Minibinder substitutions against bacterial S-adenosylmethionine:tRNA ribosyltransferase-isomerase

The binder covered a surface of bacterial S-adenosylmethionine:tRNA ribosyltransferase-isomerase formed by hydrophobic strand residues, a proline-rich loop and neighboring helices. It was a 69-residue minibinder with three helices. All structures and binding effects described here were computed, not measured.

Target sequence: MKLSHFDYELPDELIAQSPAARREDARLLVHRLSSPDRAQHATVADLPQLLEPGDLIVVNDTRVRRARLAARRTSGGRVECLLVERLGDLVAGGAVGSRSLWSALCRPASRLKVGERLVVESGVADTPVAQLVAIEREQRADGGPGPHWTLELLDADGEVPRDDEALVERIGDVPLPPYVERAQGPDDEDARRYQTVYADRLGAVAAPTAGLHLSDALLARLAGRGIERASVTLHVGPGTFRPVDVEDLGDHPMHSERYDVPGATRDAIERTRAAGGRVVAVGTTVVRTLVAARDASGLPRIGSGATDLFIHPAAPERAGLDVVDGLLTNFHLPRSTLLMLVAALVGTERTLALYREAVEQRYRFYSFGDGMLILP

Starting binder sequence: MFKEEFKELINSSRTPEEANAAYWKIIVGVWAYLFDDSKPEEDKKEVAKEGVEAAKDFEKRYLELLAQQ

A model of the two together, with the target as the first chain:
């Protein structure tokens, strides 16, 4: 497949330089796969009428995870943990027996012992809210201990949590750059003050964002029409970024995208399909995630995974697109891999024809532009 | 040590979600470096400072991207 097959003329003035005054005022070019010769022109504000009760939208809710946990040993010593990545279920299987295993960074790491149980405490009263079990410490290639531990997360009663991601969000804090001990003089006070200010500001800044400018008001209207919402998360795995003075500072880990699919999302997709509703991805990142996670049943696997998936009309992975019924996305630039993903769903020639129509009708392109809605 | 790489990762982000992912990568790397007993204390102090700068750069970039959406 050649990039030149995905070329089209795009005047520079159609590349949006600023958002529309109201995000819901963005236009939508609606293409129905069942009616390939007809496009409909609408706005994002029309989305509740373009979908039907029983449909499901799946959004990317990527955020900085509240994964910094304050824990205490039975001896009374404090342990600060950063839950870096949720690991796959290595052991139990079955809905009740699924474990919550995490790659984590702990301070102090060297005093932890395999099998040790920590109590996570929250709030001023130091209320027990969860437990952590130290499972295994990382071994470096040189045989020395690495900085990571594998921890198991348990609820306050020591049971496997039903929704460990929700538990972490309830009990944890937004991670800040660690304070370096033994700084000198006034710099220590300034650093502590910056960390307090950062906690408030980063917590506000890192709030979840929905995909294509779906305002809270629009989401409420969708919910009011019986259109459900589910989410997937894009995140970066542990140890993928290395300091400049290491030899493997390539872009190798940066090409791989890590994702998480909540159990509630698989359940929602299954319910929607069983009831005859449509699964509509919001954004191409959601499509890539659901295709990468797709199992033999045609549903996304629960939990974390990694992908460098490239979906295009000639790719074998195109068959996995049946995990979605529709797509809401921006207009993509010529010769882009995102345009190729749209073409895998719609067909290359029809996609380019739709894009030429959008250009003729002066749609705005790229991140701040108008949108395209693909439905069955 | 990593200042330019942190800036590049943050500034190459084109959506708020990408900026969040970039910051997460940076903060995990900073934590891993600072908790690595094999690293010199002088270098840890520098990485900590660069981590604070990256957090400031992330906040700025994230707000820019939100305003652009």
């Amino acid at each position: 497949m050649k990039l030149s097959h995905f070329d089209y003329e795009l005047p520079d003035e159609l590349i949006a330089q600023s958002p529309a005054a109201r995000r819901e005022d963005a236009r939508l070019l609606v293409h129905r796969l069942s009616s390939p010769d007809r496009a409909q022109h609408a706005t994002v504000a029309d989305l509740p009428q373009l979908l039907e009760p029983g449909d499901l939208i799946v959004v990317n809710d990527t955020r900085v995870r509240r994964a910094r946990l304050a824990a205490r040993r039975t001896s009374g010593g404090r342990v600060e943990c950063l839950l870096v990545e949720r690991l796959g279920d290595l052991v139990a299987g079955g809905a009740v027996g699924s474990r919550s295993l995490w790659s984590a960074l702990c301070r102090p790491a060297s005093r932890l012992k395999v099998g040790e149980r920590l109590v996570v405490e929250s709030g001023v009263a130091d209320t027990p809210v969860a437990q952590l079990v130290a499972i295994e410490r990382e071994q470096r290639a040189d045989g020395g201990p690495g900085p990571h531990w594998t921890l198991e997360l348990l609820d306050a009663d020591g049971e496997v949590p039903r929704d460990d991601e929700a538990l972490v969000e309830r009990i944890g804090d937004v991670p800040l750059p660690p304070y370096v001990e033994r700084a000198q003089g006034p710099d220590d006070e300034d650093a502590r003050r910056y960390q307090t200010v950062y906690a408030d500001r980063l917590g506000a800044v890192a709030a979840p964002t929905a995909g294509l400018h779906l305002s809270d008001a629009l989401l409420a209207r969708l919910a009011g029409r019986g259109i459900e919402r589910a989410s997937v998360t894009l995140h970066v795995g542990p140890g993928t970024f290395r300091p400049v003075d290491v030899e493997d500072l390539g872009d190798h880990p940066m090409h791989s995208e890590r994702y998480d699919v909540p159990g509630a999302t698989r359940d929602a997709i299954e319910r929607t399909r069983a009831a005859g509703g449509r699964v509509v991805a919001v954004g191409t990142t959601v499509v890539r995630t659901l295709v990468a996670a797709r199992d033999a049943s045609g549903l996304p696997r629960i939990g974390s995974g990694a992908t460098d998936l490239f979906i295009h009309p000639a790719a074998p992975e195109r068959a996995g697109l049946d995990v979605v019924d529709g797509l809401l996305t921006n207009f993509h630039l010529p010769r882009s891999t995102l345009l190729m993903l749209v073409a895998a769903l719609v067909g290359t020639e029809r996609t380019l024809a739709l894009y030429r129509e959008a250009v003729e009708q002066r749609y705005r392109f790229y991140s701040f532009g108008d949108g395209m809605l693909i439905l069955p | 040590m990593f200042k330019e790489e942190f800036k590049e990762l943050i500034n190459s982000s084109r959506t708020p979600e990408e900026a969040n992912a970039a910051y997460w990568k940076i903060i995990v790397g900073v934590w891993a470096y600072l908790f690595d007993d094999s690293k010199p204390e002088e270098d840890k102090k520098e990485v900590a400072k660069e981590g604070v700068e990256a957090a400031k750069d992330f906040e700025k970039r994230y707000l820019e991207l939100l305003a652009q959406q």

Each variant was made from, and compared with, the parent sequence, meaning the best design up to that point. Substitutions always refer to the binder.

1. I27->K and L34->F, both in helix 2, gave a large predicted loss. I27 had rested against target P175, L176 and P177, and L34 against target P178 and V180. The variant could not be placed reliably. Burying a lysine charge against this nonpolar loop was a plausible cause, although the bulkier phenylalanine may have contributed.

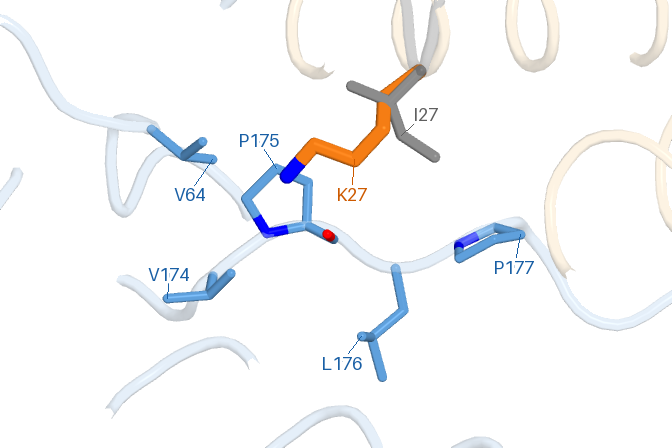
I27->K laid onto the parent's pose near target P175, L176 and P177, with the old side chain gray, the new one orange and target residues blue. Dashes in these pictures mark polar contacts in a single prediction; some don't hold up in repeat predictions, and the text doesn't count them.

2. F2->Y in helix 1 and A48->N in helix 3 scored above the parent sequence and were kept. Position 2 lost its contact with target P243, while N48 grazed target P177, P178 and V180, where alanine had packed against V180. The binder shifted, bringing its F58 onto target A206 and breaking the salt bridge between its D36 and target R140. These contacts did not clearly explain the gain.

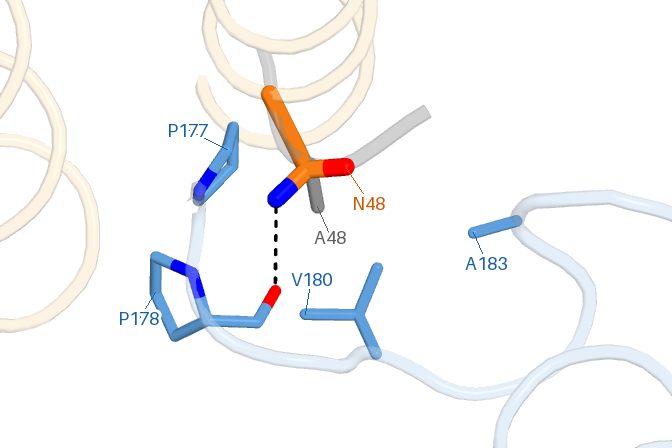
A48->N beside target P177, P178 and V180.

3. G29->A and W31->F, in helix 2, were predicted to boost binding and were carried forward. A29 reached target F241, whereas glycine had no stable partner. As the pose shifted, F31 retained target L82 and met R68, P175 and L176, giving up tryptophan's other contacts, including a hydrogen bond to the L176 backbone. Alanine's helix preference or the smaller ring's fit could have helped.

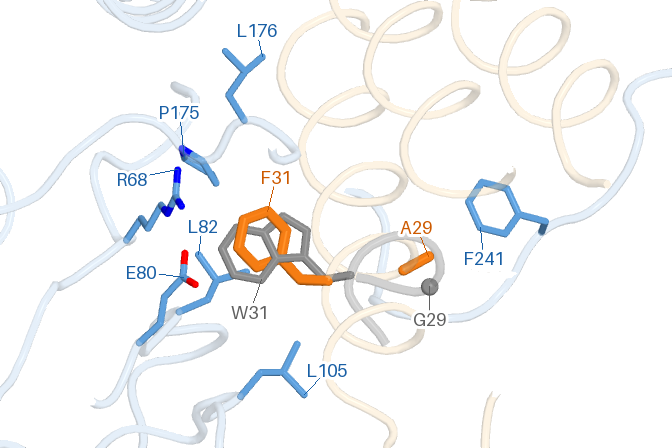
W31->F and G29->A with target R68, L82, P175, L176 and F241.

4. W24->F and I27->M, in helix 2, brought a predicted gain and entered the parent sequence. F24 kept tryptophan's contacts with target A67, V84 and P175 but lost R65. M27 held target P175 and P177 while releasing L176, and binder F31 gained target P177. A smaller ring or a flexible, unbranched chain may have settled more comfortably against the prolines.

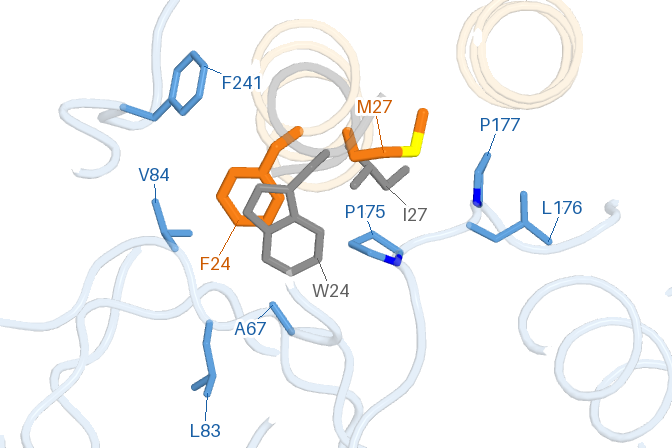
W24->F and I27->M among target A67, V84, P175 and P177.

5. With M27->H in helix 2 and N48->V in helix 3, the variant scored far below the parent sequence. No dependable pose emerged. Histidine put a polar ring where methionine had lain on target P175 and P177, and valine could not reproduce the hydrogen bond that N48 by then made to the target P178 backbone. Either change could have been responsible.

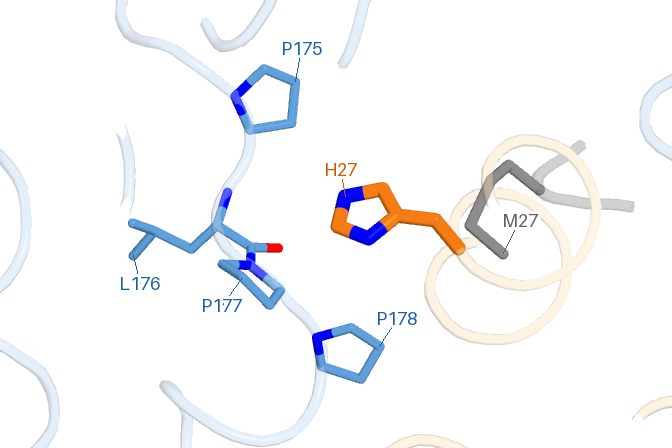
M27->H at the target loop from P175 to P178.

6. R14->E, in the loop after helix 1, and V52->I in helix 3 were predicted to diminish binding sharply. Unlike the unengaged arginine, E14 hydrogen-bonded to target T284, T329 and N330, while I52 firmed up a light contact with target P177. However, the binder moved, and its E17, N20 and Y23 lost target N60, R63 and V64, respectively. The new bonds may have come at the cost of helix 2's seating.

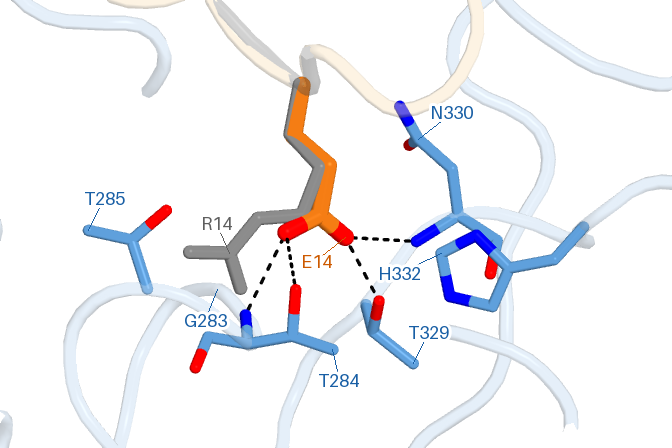
R14->E near target T284, T329 and N330, with the old binder laid onto the new pose.

7. Y2->W in helix 1 and L34->I in helix 2 left predicted binding essentially unchanged and were not kept. Both rings at position 2 lay against target V246. I34 packed against target P178 and V180, where leucine had only brushed R107 and P177, but the closer contact brought no evident benefit.

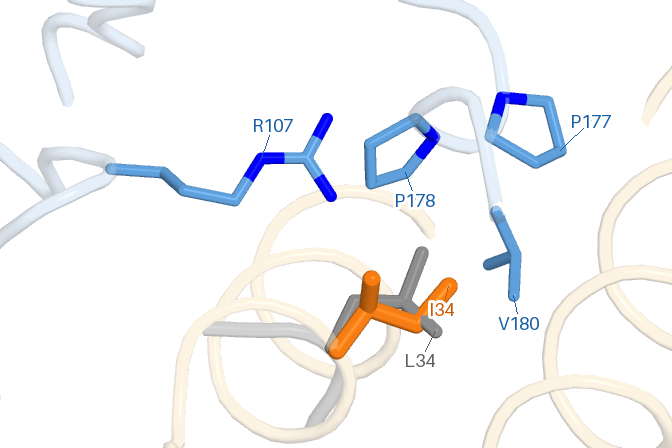
L34->I with target R107, P177, P178 and V180.

8. A29->P and F35->M, both in helix 2, produced a large predicted loss. A29 had only skimmed target V246, whereas F35 had covered target E80, L105, C106 and R107. The variant's placement was uncertain. Proline probably disrupted the helix's backbone hydrogen bonding, and losing the flat ring at 35 may have added to the damage.

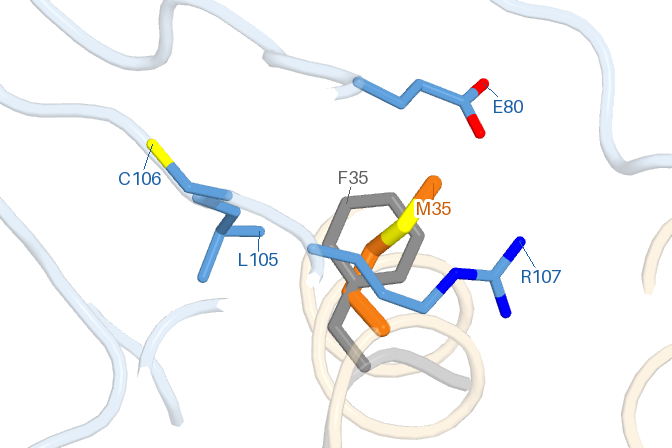
F35->M laid onto the parent's pose beside target E80, L105, C106 and R107.

9. M27->F in helix 2 and Y62->W in helix 3 scored far below the parent sequence. M27 had fitted against target P175 and P177, and Y62 had hydrogen-bonded to the target A206 backbone. Without a trustworthy pose, crowding by the rigid phenylalanine and loss of the tyrosine hydroxyl both remained possible explanations.

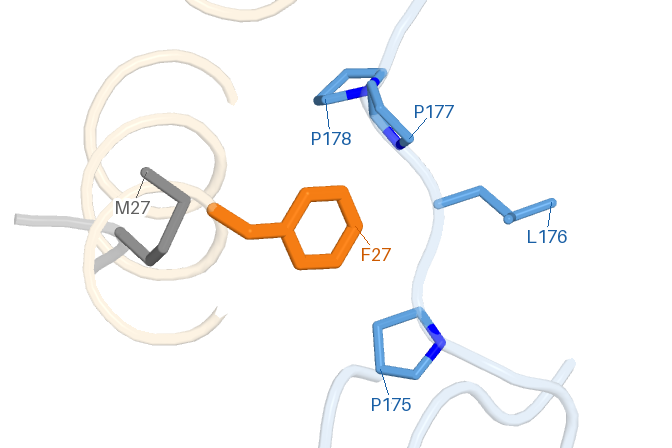
M27->F next to target P175, L176, P177 and P178.

10. T15->E, in the loop before helix 2, and L34->H within that helix were predicted to diminish binding. E15 lightly touched target L338, where threonine had no lasting contact. H34 traded leucine's glancing contacts for target P178, and binder F31 lost target P177. Because F31 had also lost that contact in variant 7 without penalty, histidine's polarity or the added charge seemed a likelier cause.

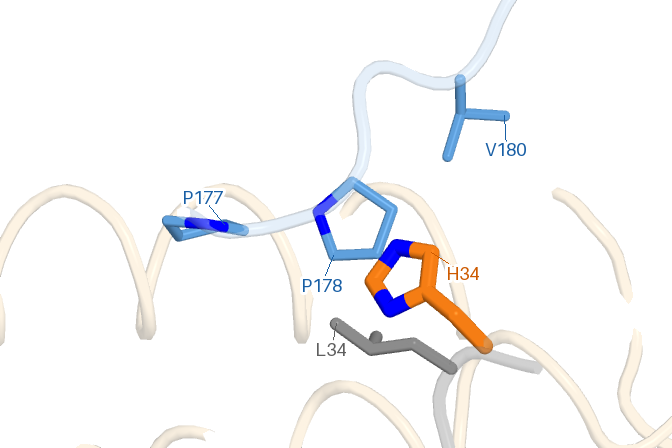
L34->H beside target P177, P178 and V180.

11. V28->A in helix 2 and A67->F in helix 3 led to a steep predicted loss. V28 had contacted target V84, and A67 had sat against target Y366 and S367. The variant had no reliable modelled position. Trimming valine may have left a gap, while phenylalanine may have overfilled the space around alanine.

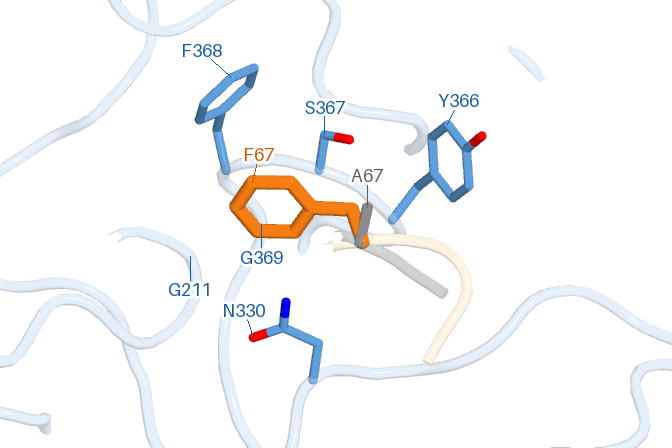
A67->F laid onto the parent's pose near target Y366, S367 and F368.

12. L34->V in helix 2 and A67->T in helix 3 scored about level with the parent sequence, which was retained. V34 replaced leucine's faint contacts with packing against target P178, while T67 lost target Y366 and only grazed S367. Both modest changes seemed tolerated, though opposing effects could have cancelled.

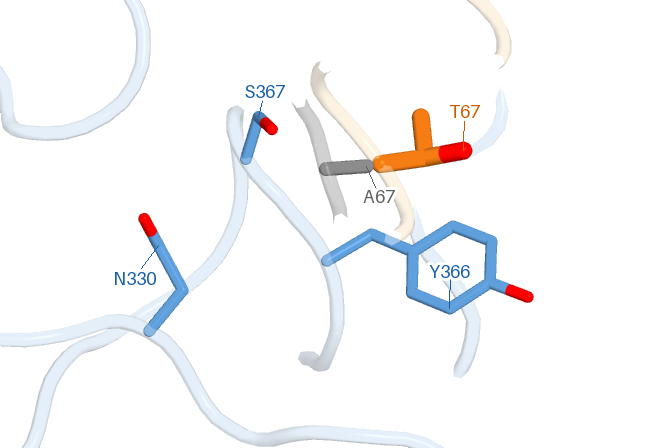
A67->T with target N330, Y366 and S367.

13. F35->W in helix 2 and Y62->R in helix 3 made no appreciable difference to predicted binding and were dropped. In a shifted pose, W35 kept phenylalanine's partners and added target R68, C81 and L82. R62 hydrogen-bonded to the target backbone at V205 and A207 instead of A206, possibly filling tyrosine's role.

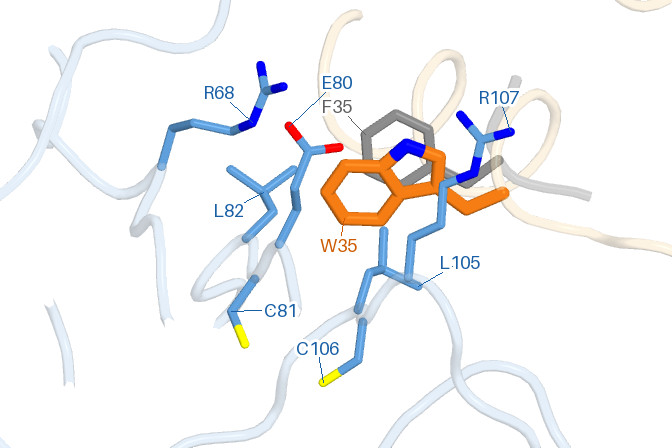
F35->W among target R68, E80, L82, L105 and R107.

14. F6->T in helix 1 and A21->V in helix 2 resulted in a predicted loss. T6 scarcely reached target L249, which phenylalanine had covered. V21 kept target V236 and added M254, but binder N20 and Y23 lost target R63 and V64, respectively. Reduced hydrophobic packing at 6, or valine nudging helix 2, could have accounted for the result.

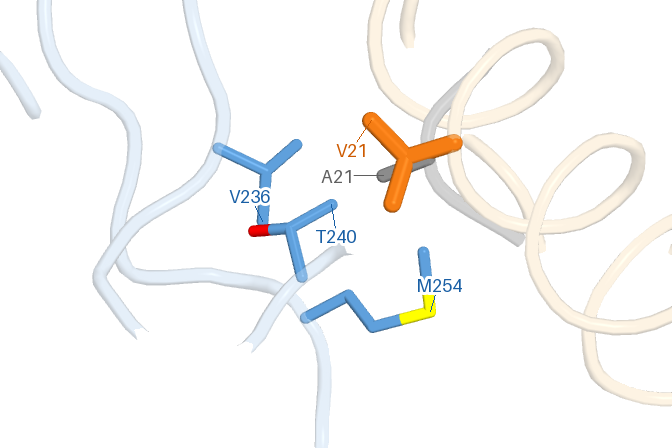
A21->V near target V236, T240 and M254.

The best design overall was variant 4, which carried F2->Y, W24->F, I27->M, G29->A, W31->F and A48->N. It scored far above the starting binder, with a confidently predicted interface.

Final binder sequence: MYKEEFKELINSSRTPEEANAAYFKIMVAVFAYLFDDSKPEEDKKEVNKEGVEAAKDFEKRYLELLAQQ

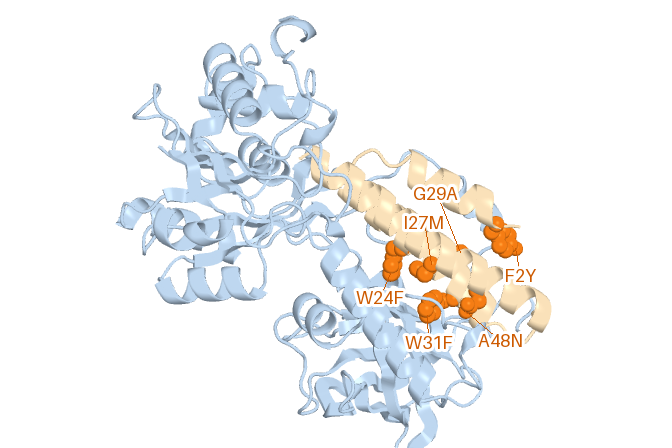
The final complex, with the target pale blue, the binder pale orange and side chains that differ from the start as orange spheres.

Because substitutions came in pairs, individual preferences remained inferences. The predictions favored a hydrophobic face on binder helix 2: phenylalanine at 24 and 31, methionine at 27 and valine at 28 against the target's strands and proline-rich loop, with alanine at 29, an aliphatic residue at 34 and an aromatic ring at 35. Elsewhere in the binder, they favored hydrogen-bond donors at 48 and 62 facing target backbone, a large hydrophobic residue at 6 and small ones at 21 and 67. They disfavored variants with charged or ring-bearing residues at 27, rings at 34, proline within helix 2 or glutamate at 14 or 15, and new contacts gained while helix 2 lost its hold on target R63 and V64.